A protein surface that mixes charged, hydroxyl-bearing and aromatic side chains poses a chemical problem for any binder. Its polar groups are already well served by water, so a partner that covers them must replace the lost hydrogen bonds while also fitting the shape of the surface. We meet this problem on the transcriptional regulator BlaI from Actinomycetes, approached here with a helical minibinder of 92 residues. Every structure and outcome below is a computed prediction, and nothing has been measured in an assay.

The target sequence, which may be one domain of the protein, is: MKRLGDLEAEVMNVLWQCDRPQSVHDLRERMADRNPAYTTILTVVTHLHEKGWVERTKQSRAYLYSPVQSRAEATSQALREILDTSTDSAAVLMHFAKTVTDDELDALRGNLPDANR

The starting binder is: MSEAERFFERRPAVLAGVLGLLPPEQLEAFLEAVEESLSPESLRRFAEAALKGADRAIERARREGVSEEEWEELEEGARIVAEAAERMRRRQ

In silico complex, binder last:
Amino acid sequence: MKRLGDLEAEVMNVLWQCDRPQSVHDLRERMADRNPAYTTILTVVTHLHEKGWVERTKQSRAYLYSPVQSRAEATSQALREILDTSTDSAAVLMHFAKTVTDDELDALRGNLPDANR
Amino acid sequence: MSEAERFFERRPAVLAGVLGLLPPEQLEAFLEAVEESLSPESLRRFAEAALKGADRAIERARREGVSEEEWEELEEGARIVAEAAERMRRRQ
Repeated sequence: MKRLGDLEAEVMNVLWQCDRPQSVHDLRERMADRNPAYTTILTVVTHLHEKGWVERTKQSRAYLYSPVQSRAEATSQALREILDTSTDSAAVLMHFAKTVTDDELDALRGNLPDANR
Repeated sequence: MSEAERFFERRPAVLAGVLGLLPPEQLEAFLEAVEESLSPESLRRFAEAALKGADRAIERARREGVSEEEWEELEEGARIVAEAAERMRRRQ
């Protein structure tokens, strides 16, 4: 997946908060504080679709957009890409592990398959 | 720069009117012809004017109220404009 610009990321954050596909009109209403122009949002979701971040379905003459991946899935893939471009992914992981909170560590243990130790 | 380029750059409201007068099929053909006719620099300027025109048409329809059918056709037109403008801006 390609990286996101600032407005693209904001649109994705909005879409991840929704429980159903959204039109450009819906997105504009949810982003009223920023008040983006209609065609600005339309261009953004078109880019997101081309980049593989959203899928779209046609309803009458307009499209509805939804995320291809959950926020967790997209975040995990971004981390994988960072690790794959690192010359020393073990060192990167060790640095990250030093910053893990006890709460985060407990969540990981509860969600990992049992290791046979 | 052509006289047509200067005319539309300076008059987004005129371009908005053209968007409201053309069925989506004719709008698509018109924008394709523009894309084939202008230099990359002129295409970027035209694309900006076209996007402003589409946004003005959307805002006018929202203020004045239009039928559901008119709104859907306008949204389709705005999508056609936005997609064409994106192609025009990618030209180098």

Each variant is built on the best design so far, called the reference, and compared with it. Mutations are always in the binder. The first reference is the starting design, which the model cannot place on the target with confidence.

We begin with E76R, a charge reversal in the binder's fifth helix, where Glu76 has no assignable partner yet. The mutation is predicted to impair binding. The variant has no reliable placement either, so contacts cannot explain the result.

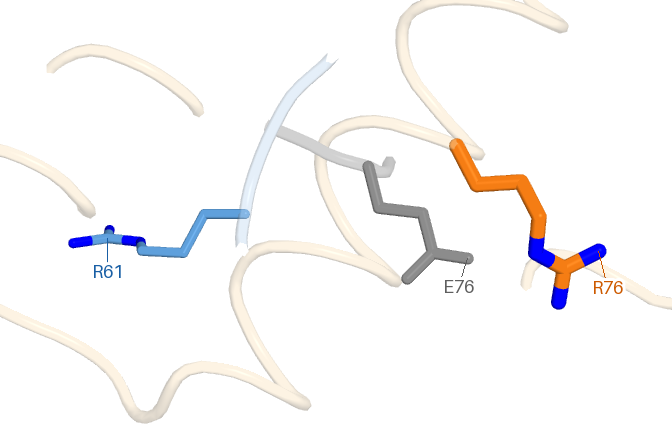
E76R near target Arg61, with the old side chain gray, the new one orange and the target's residues blue, as in all the close-ups. Here and below, any dashes link polar atoms that lie close in one sampled model; the text counts only contacts that most of the models share.

E73Q trades an acid for its neutral amide in the same helix, again with no known contact to lose. The calculation disfavors it. The binding mode stays undefined, leaving no structural reason to offer.

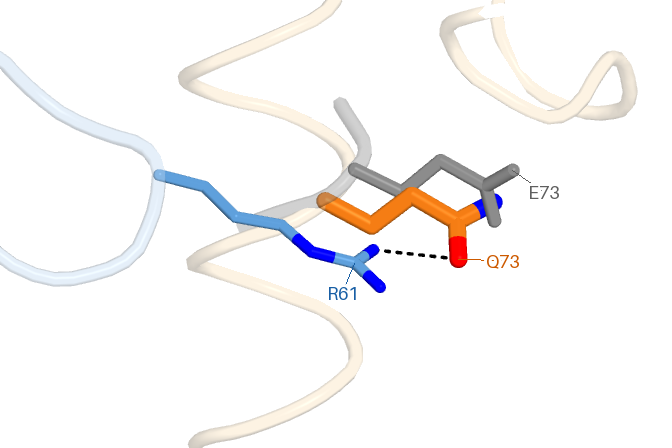
E73Q shown with target Arg61.

Farther along that helix, E86R puts a positive charge in place of Glu86, whose partners are likewise unknown. This variant is less likely to bind, by the model, and its position on the target is still uncertain.

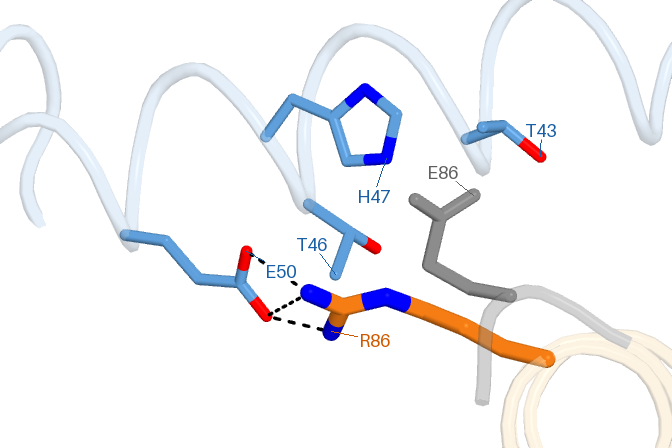
E86R with target Thr43, Thr46, His47 and Glu50.

D55E/E86F lengthens an acid in the fourth helix and replaces Glu86 with an aromatic ring. Neither original residue has a dependable contact. The pair is expected to hurt. No trustworthy complex emerges, and we cannot divide the blame between the mutations.

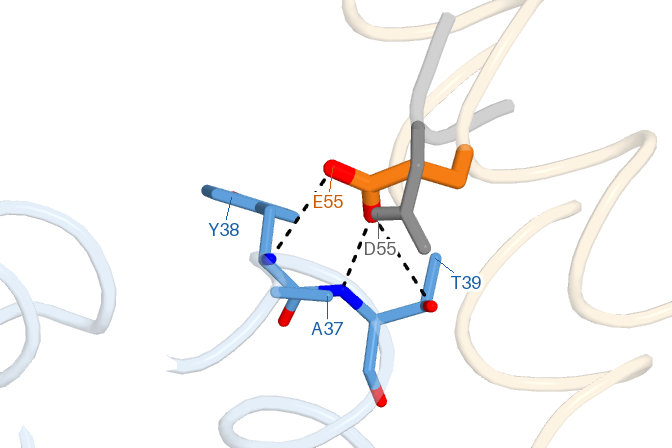
D55E beside target Ala37, Tyr38 and Thr39.

R79Q replaces Arg79, a fifth-helix residue with no assignable partner, with a shorter, neutral side chain. It is predicted to improve binding greatly and becomes the reference. The binder now takes a defined position, with Gln79 resting against target Tyr63. The target carries Arg56 and Arg61 in this region, so a plausible inference is that arginine brings unwelcome charge and bulk, whereas glutamine can lie against the ring without either.

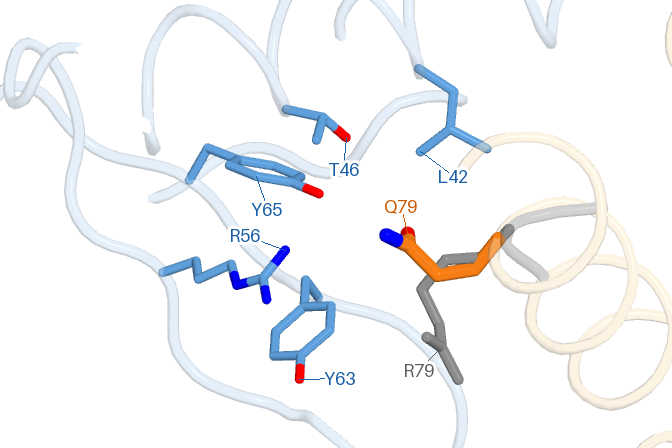
R79Q among target Leu42, Thr46, Arg56, Tyr63 and Tyr65.

With a complex in hand, we can read contacts. E75K reverses the charge of binder Glu75, which hydrogen-bonds to target Tyr38 and lies against target Ala62. The calculation strongly disfavors the change, and the defined binding mode disappears. Lysine cannot accept a hydrogen bond from the tyrosine hydroxyl as a carboxylate can, which probably accounts for part of the loss.

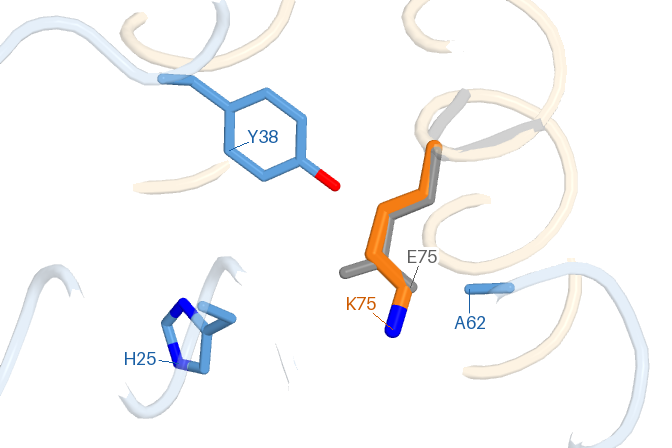
E75K laid onto the reference's pose, with target His25, Tyr38 and Ala62.

E73G removes the side chain of binder Glu73, which only grazes target Arg61. Predicted binding is essentially unchanged, and the reference stays. Gly73 is just as marginal to the interface, suggesting that this side chain contributes little in this complex.

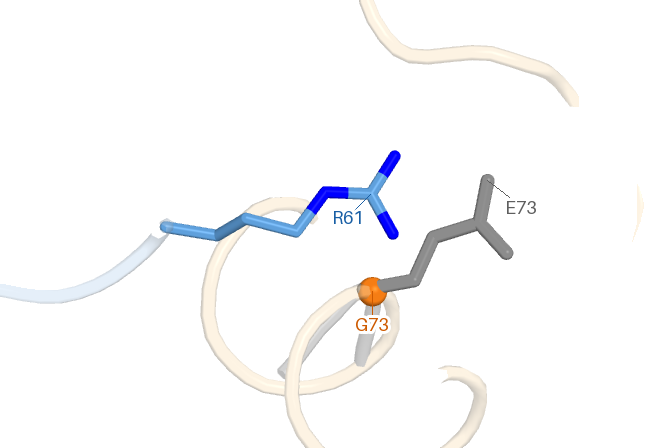
E73G next to target Arg61.

L19F/E83F introduces phenylalanine twice. Binder Leu19, in the second helix, has no persistent contact with the target, and Glu83, in the fifth, only brushes target Arg56. The variant is far less likely to bind, by the model, and can no longer be placed reliably. A larger residue at 19 might disturb the binder's own packing, or Arg56 might prefer an acidic neighbor, but the two effects cannot be separated.

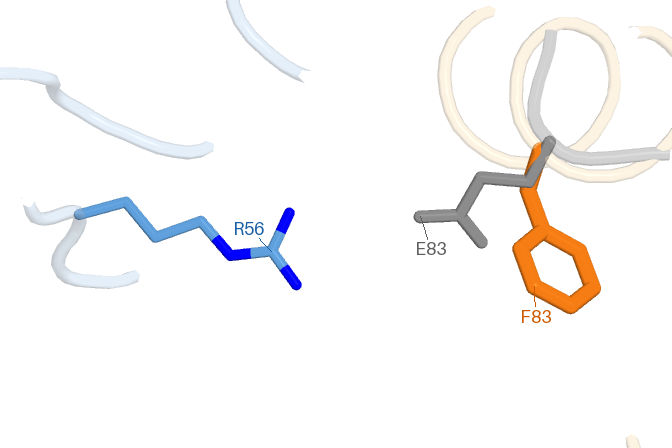
E83F beside target Arg56.

E73D/E75N shortens both the peripheral Glu73 and Glu75, the partner of target Tyr38 and Ala62, while neutralizing the latter. Together they are expected to hurt badly. Again the model finds no dependable complex. Because position 73 tolerates glycine, suspicion falls on Asn75, which may be too short to reach Tyr38, although this pair does not isolate it.

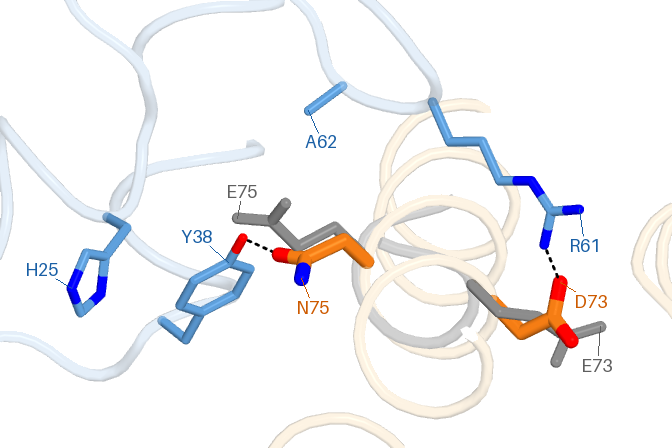
E73D/E75N with target His25, Tyr38, Arg61 and Ala62.

E86I places a branched hydrocarbon where binder Glu86 leans on target His47 and hydrogen-bonds to it. The calculation favors this variant, and it is carried forward. Ile86 gives up the hydrogen bond but packs against target Thr43, Thr46 and His47. Threonine has a methyl group as well as a hydroxyl, so this polar-looking patch can plausibly reward a compact nonpolar partner. Arginine and phenylalanine were tried here only before the binder had a defined position, and phenylalanine never alone, so they make weak comparisons.

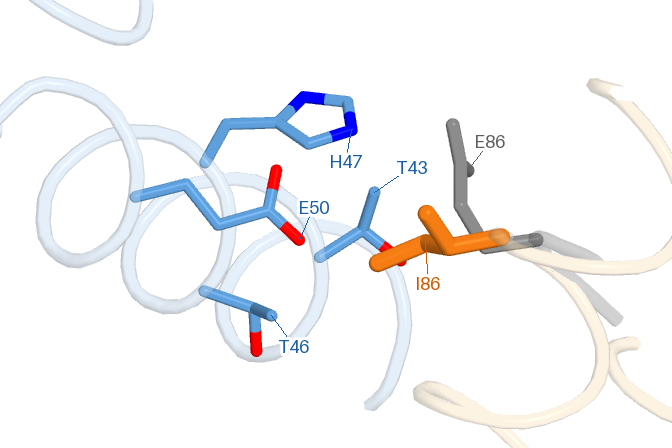
E86I against target Thr43, Thr46, His47 and Glu50.

E59D/A82V shortens fourth-helix Glu59, which forms a salt bridge with target Arg28, and enlarges fifth-helix Ala82, which touches target Leu42. The combination is predicted to improve binding, and both mutations enter the reference. Asp59 keeps the salt bridge, while Val82 reaches target Thr39 and Thr43 as well as Leu42. Binder Arg62 also settles against target His25 and no longer sits close to the like charge of Arg28. Fuller packing and less repulsion are both reasonable explanations, and neither mutation can claim the gain alone.

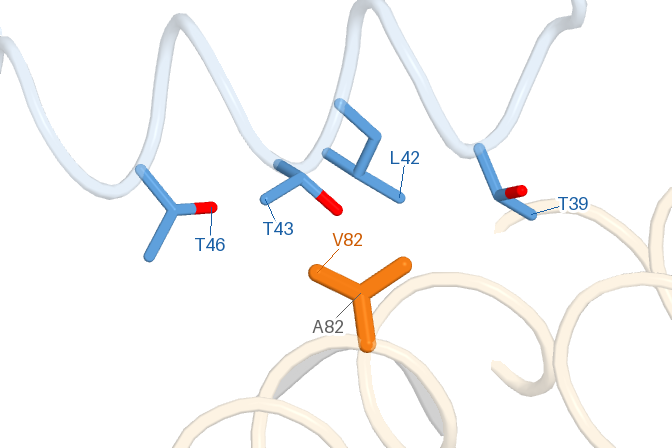
A82V with target Thr39, Leu42, Thr43 and Thr46.

D55N changes the acid of binder Asp55 to an amide of nearly the same size. The aspartate hydrogen-bonds to the backbone of target Tyr38 and Thr39, and also bonds to and packs against the Thr39 side chain. By the model, the variant is less likely to bind. Asn55 keeps the same contacts, so their presence alone does not explain the difference. Backbone NH groups at the start of a helix generally welcome a negative charge, and a neutral amide may make weaker bonds there.

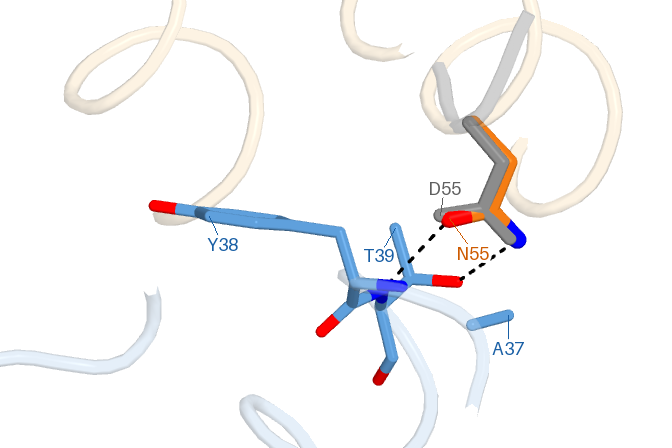
D55N at target Ala37, Tyr38 and Thr39.

R62E reverses the charge of fourth-helix Arg62, which lies against target His25 and hydrogen-bonds to it. The calculation shows no real preference, and the reference is kept. Glu62 forms a salt bridge with target Arg28, and binder Trp71 now packs against His25. The new contacts appear roughly to repay the lost ones.

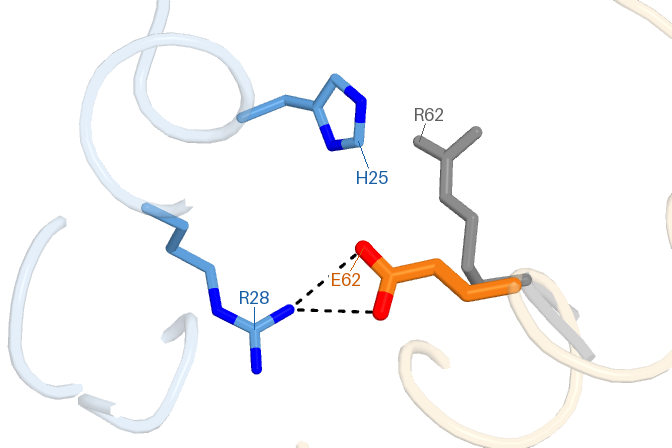
R62E with target His25 and Arg28.

E75P puts proline in place of the glutamate that engages target Tyr38 and Ala62. A large loss of binding is predicted, and the binder no longer has a settled position. Proline cannot make the side-chain hydrogen bond and may also distort the helix. What it shares with lysine and asparagine is the absence of a carboxylate, the simplest reading of all the results at this position.

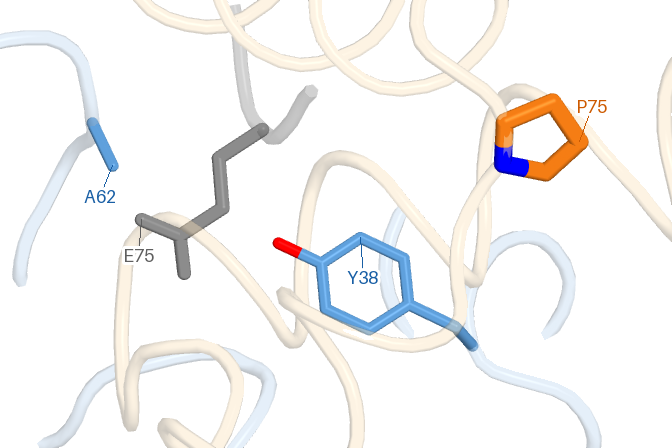
E75P laid onto the reference's pose, with target Tyr38 and Ala62.

E72D/V82M alters the fifth helix in two places. Binder Glu72 hydrogen-bonds to target Ser60 and rests on Arg61, while Val82 sits against target Thr39, Leu42 and Thr43. The variant is disfavored by the calculation. Asp72 retains its partners, and Met82 touches Leu42 and Thr43 but exchanges Thr39 for Thr46. Elsewhere, binder Ile86 leaves Thr43, and a salt bridge that the reference makes between binder Glu83 and target Arg56 breaks. Binder Arg62 loses its hydrogen bond to His25 and approaches Arg28, although Trp71 gains contact with His25. The longer methionine may nudge the helix out of its fit, but Asp72 could also contribute.

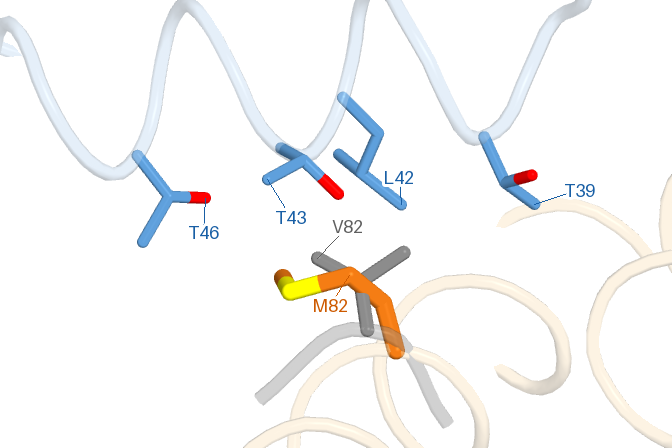
V82M among target Thr39, Leu42, Thr43 and Thr46.

I58Q/Q79Y makes fourth-helix Ile58, which lies against target Tyr38, polar, and puts a ring in place of Gln79, which now touches target Leu42 and Tyr63. The pair is predicted to impair binding severely. Gln58 still meets Tyr38, and Tyr79 even adds packing on target Ala62 and hydrogen bonds to Tyr65 and the Tyr63 backbone. However, binder Glu75 loses its hydrogen bond to Tyr38, and Arg62 no longer packs against His25. The bulky ring may displace its neighbors, or glutamine may cover Tyr38 less well than isoleucine. In either case, a richer set of contacts at one position does not guarantee a better interface.

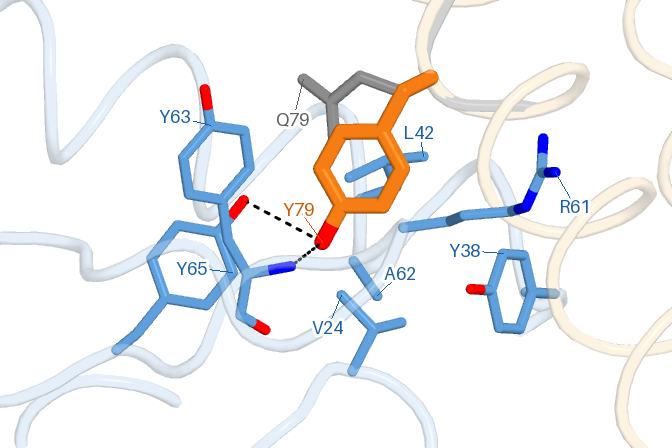
Q79Y with target Val24, Tyr38, Leu42, Arg61, Ala62, Tyr63 and Tyr65.

R62K keeps the positive charge of binder Arg62, the partner of target His25, but changes the group that carries it. It is expected neither to help nor to hurt, so the reference stands. Lys62 lies near the like charge of target Arg28, while binder Trp71 again packs against His25. As with glutamate, the tryptophan may compensate for what arginine provided.

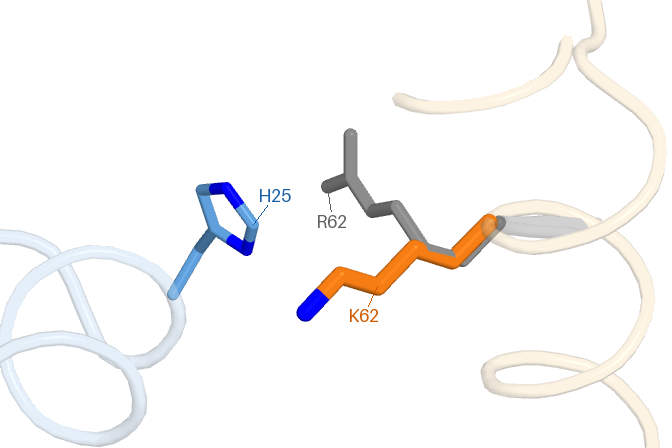
R62K beside target His25.

The best design overall is therefore E59D/R79Q/A82V/E86I, which has a confidently modelled interface and is predicted to bind far better than the start.

Its sequence is: MSEAERFFERRPAVLAGVLGLLPPEQLEAFLEAVEESLSPESLRRFAEAALKGADRAIDRARREGVSEEEWEELEEGAQIVVEAAIRMRRRQ

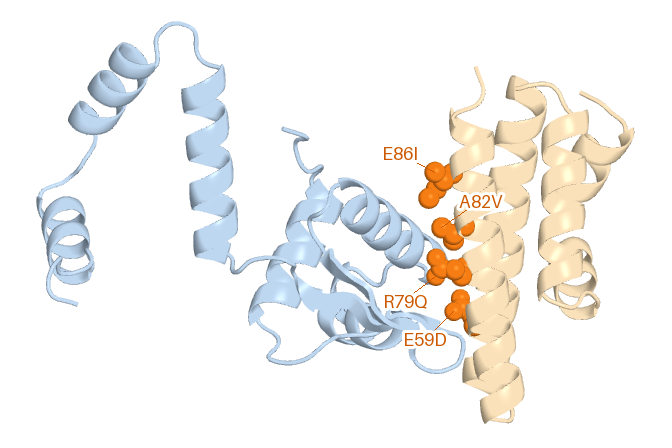
The whole final complex, with the target pale blue, the binder pale orange and the side chains that differ from the start as orange spheres.

For this target, the predictions favor an interface carried by the binder's fourth and fifth helices, with compact packing surrounded by well-placed acids. They favor neutral, moderately sized glutamine at 79 against target Leu42 and Tyr63, and branched nonpolar residues at 82 and 86 along target Thr39, Leu42, Thr43, Thr46 and His47, with the evidence clearer for Ile86 than for Val82. They also favor keeping Glu75 to bond with target Tyr38, and Asp55 at the backbone of Tyr38 and Thr39. Binder Ile58 and Ala78 pack against that same tyrosine, and Leu51 against Thr39.

Around this center, the modelled salt bridges pair binder Asp59, Glu76, Glu83 and Arg90 with target Arg28, Arg61, Arg56 and Glu50, respectively, and binder Glu72 bonds to target Ser60, though their individual worth is not established. Position 62 accepts either charge, and position 73 can do without a side chain. The calculations argue against arginine at 79 and against removing the carboxylate at 55 or 75. Less certainly, since these changes came in pairs, they discourage larger side chains at 79 and 82, phenylalanine at 19 or 83, and a polar residue at 58.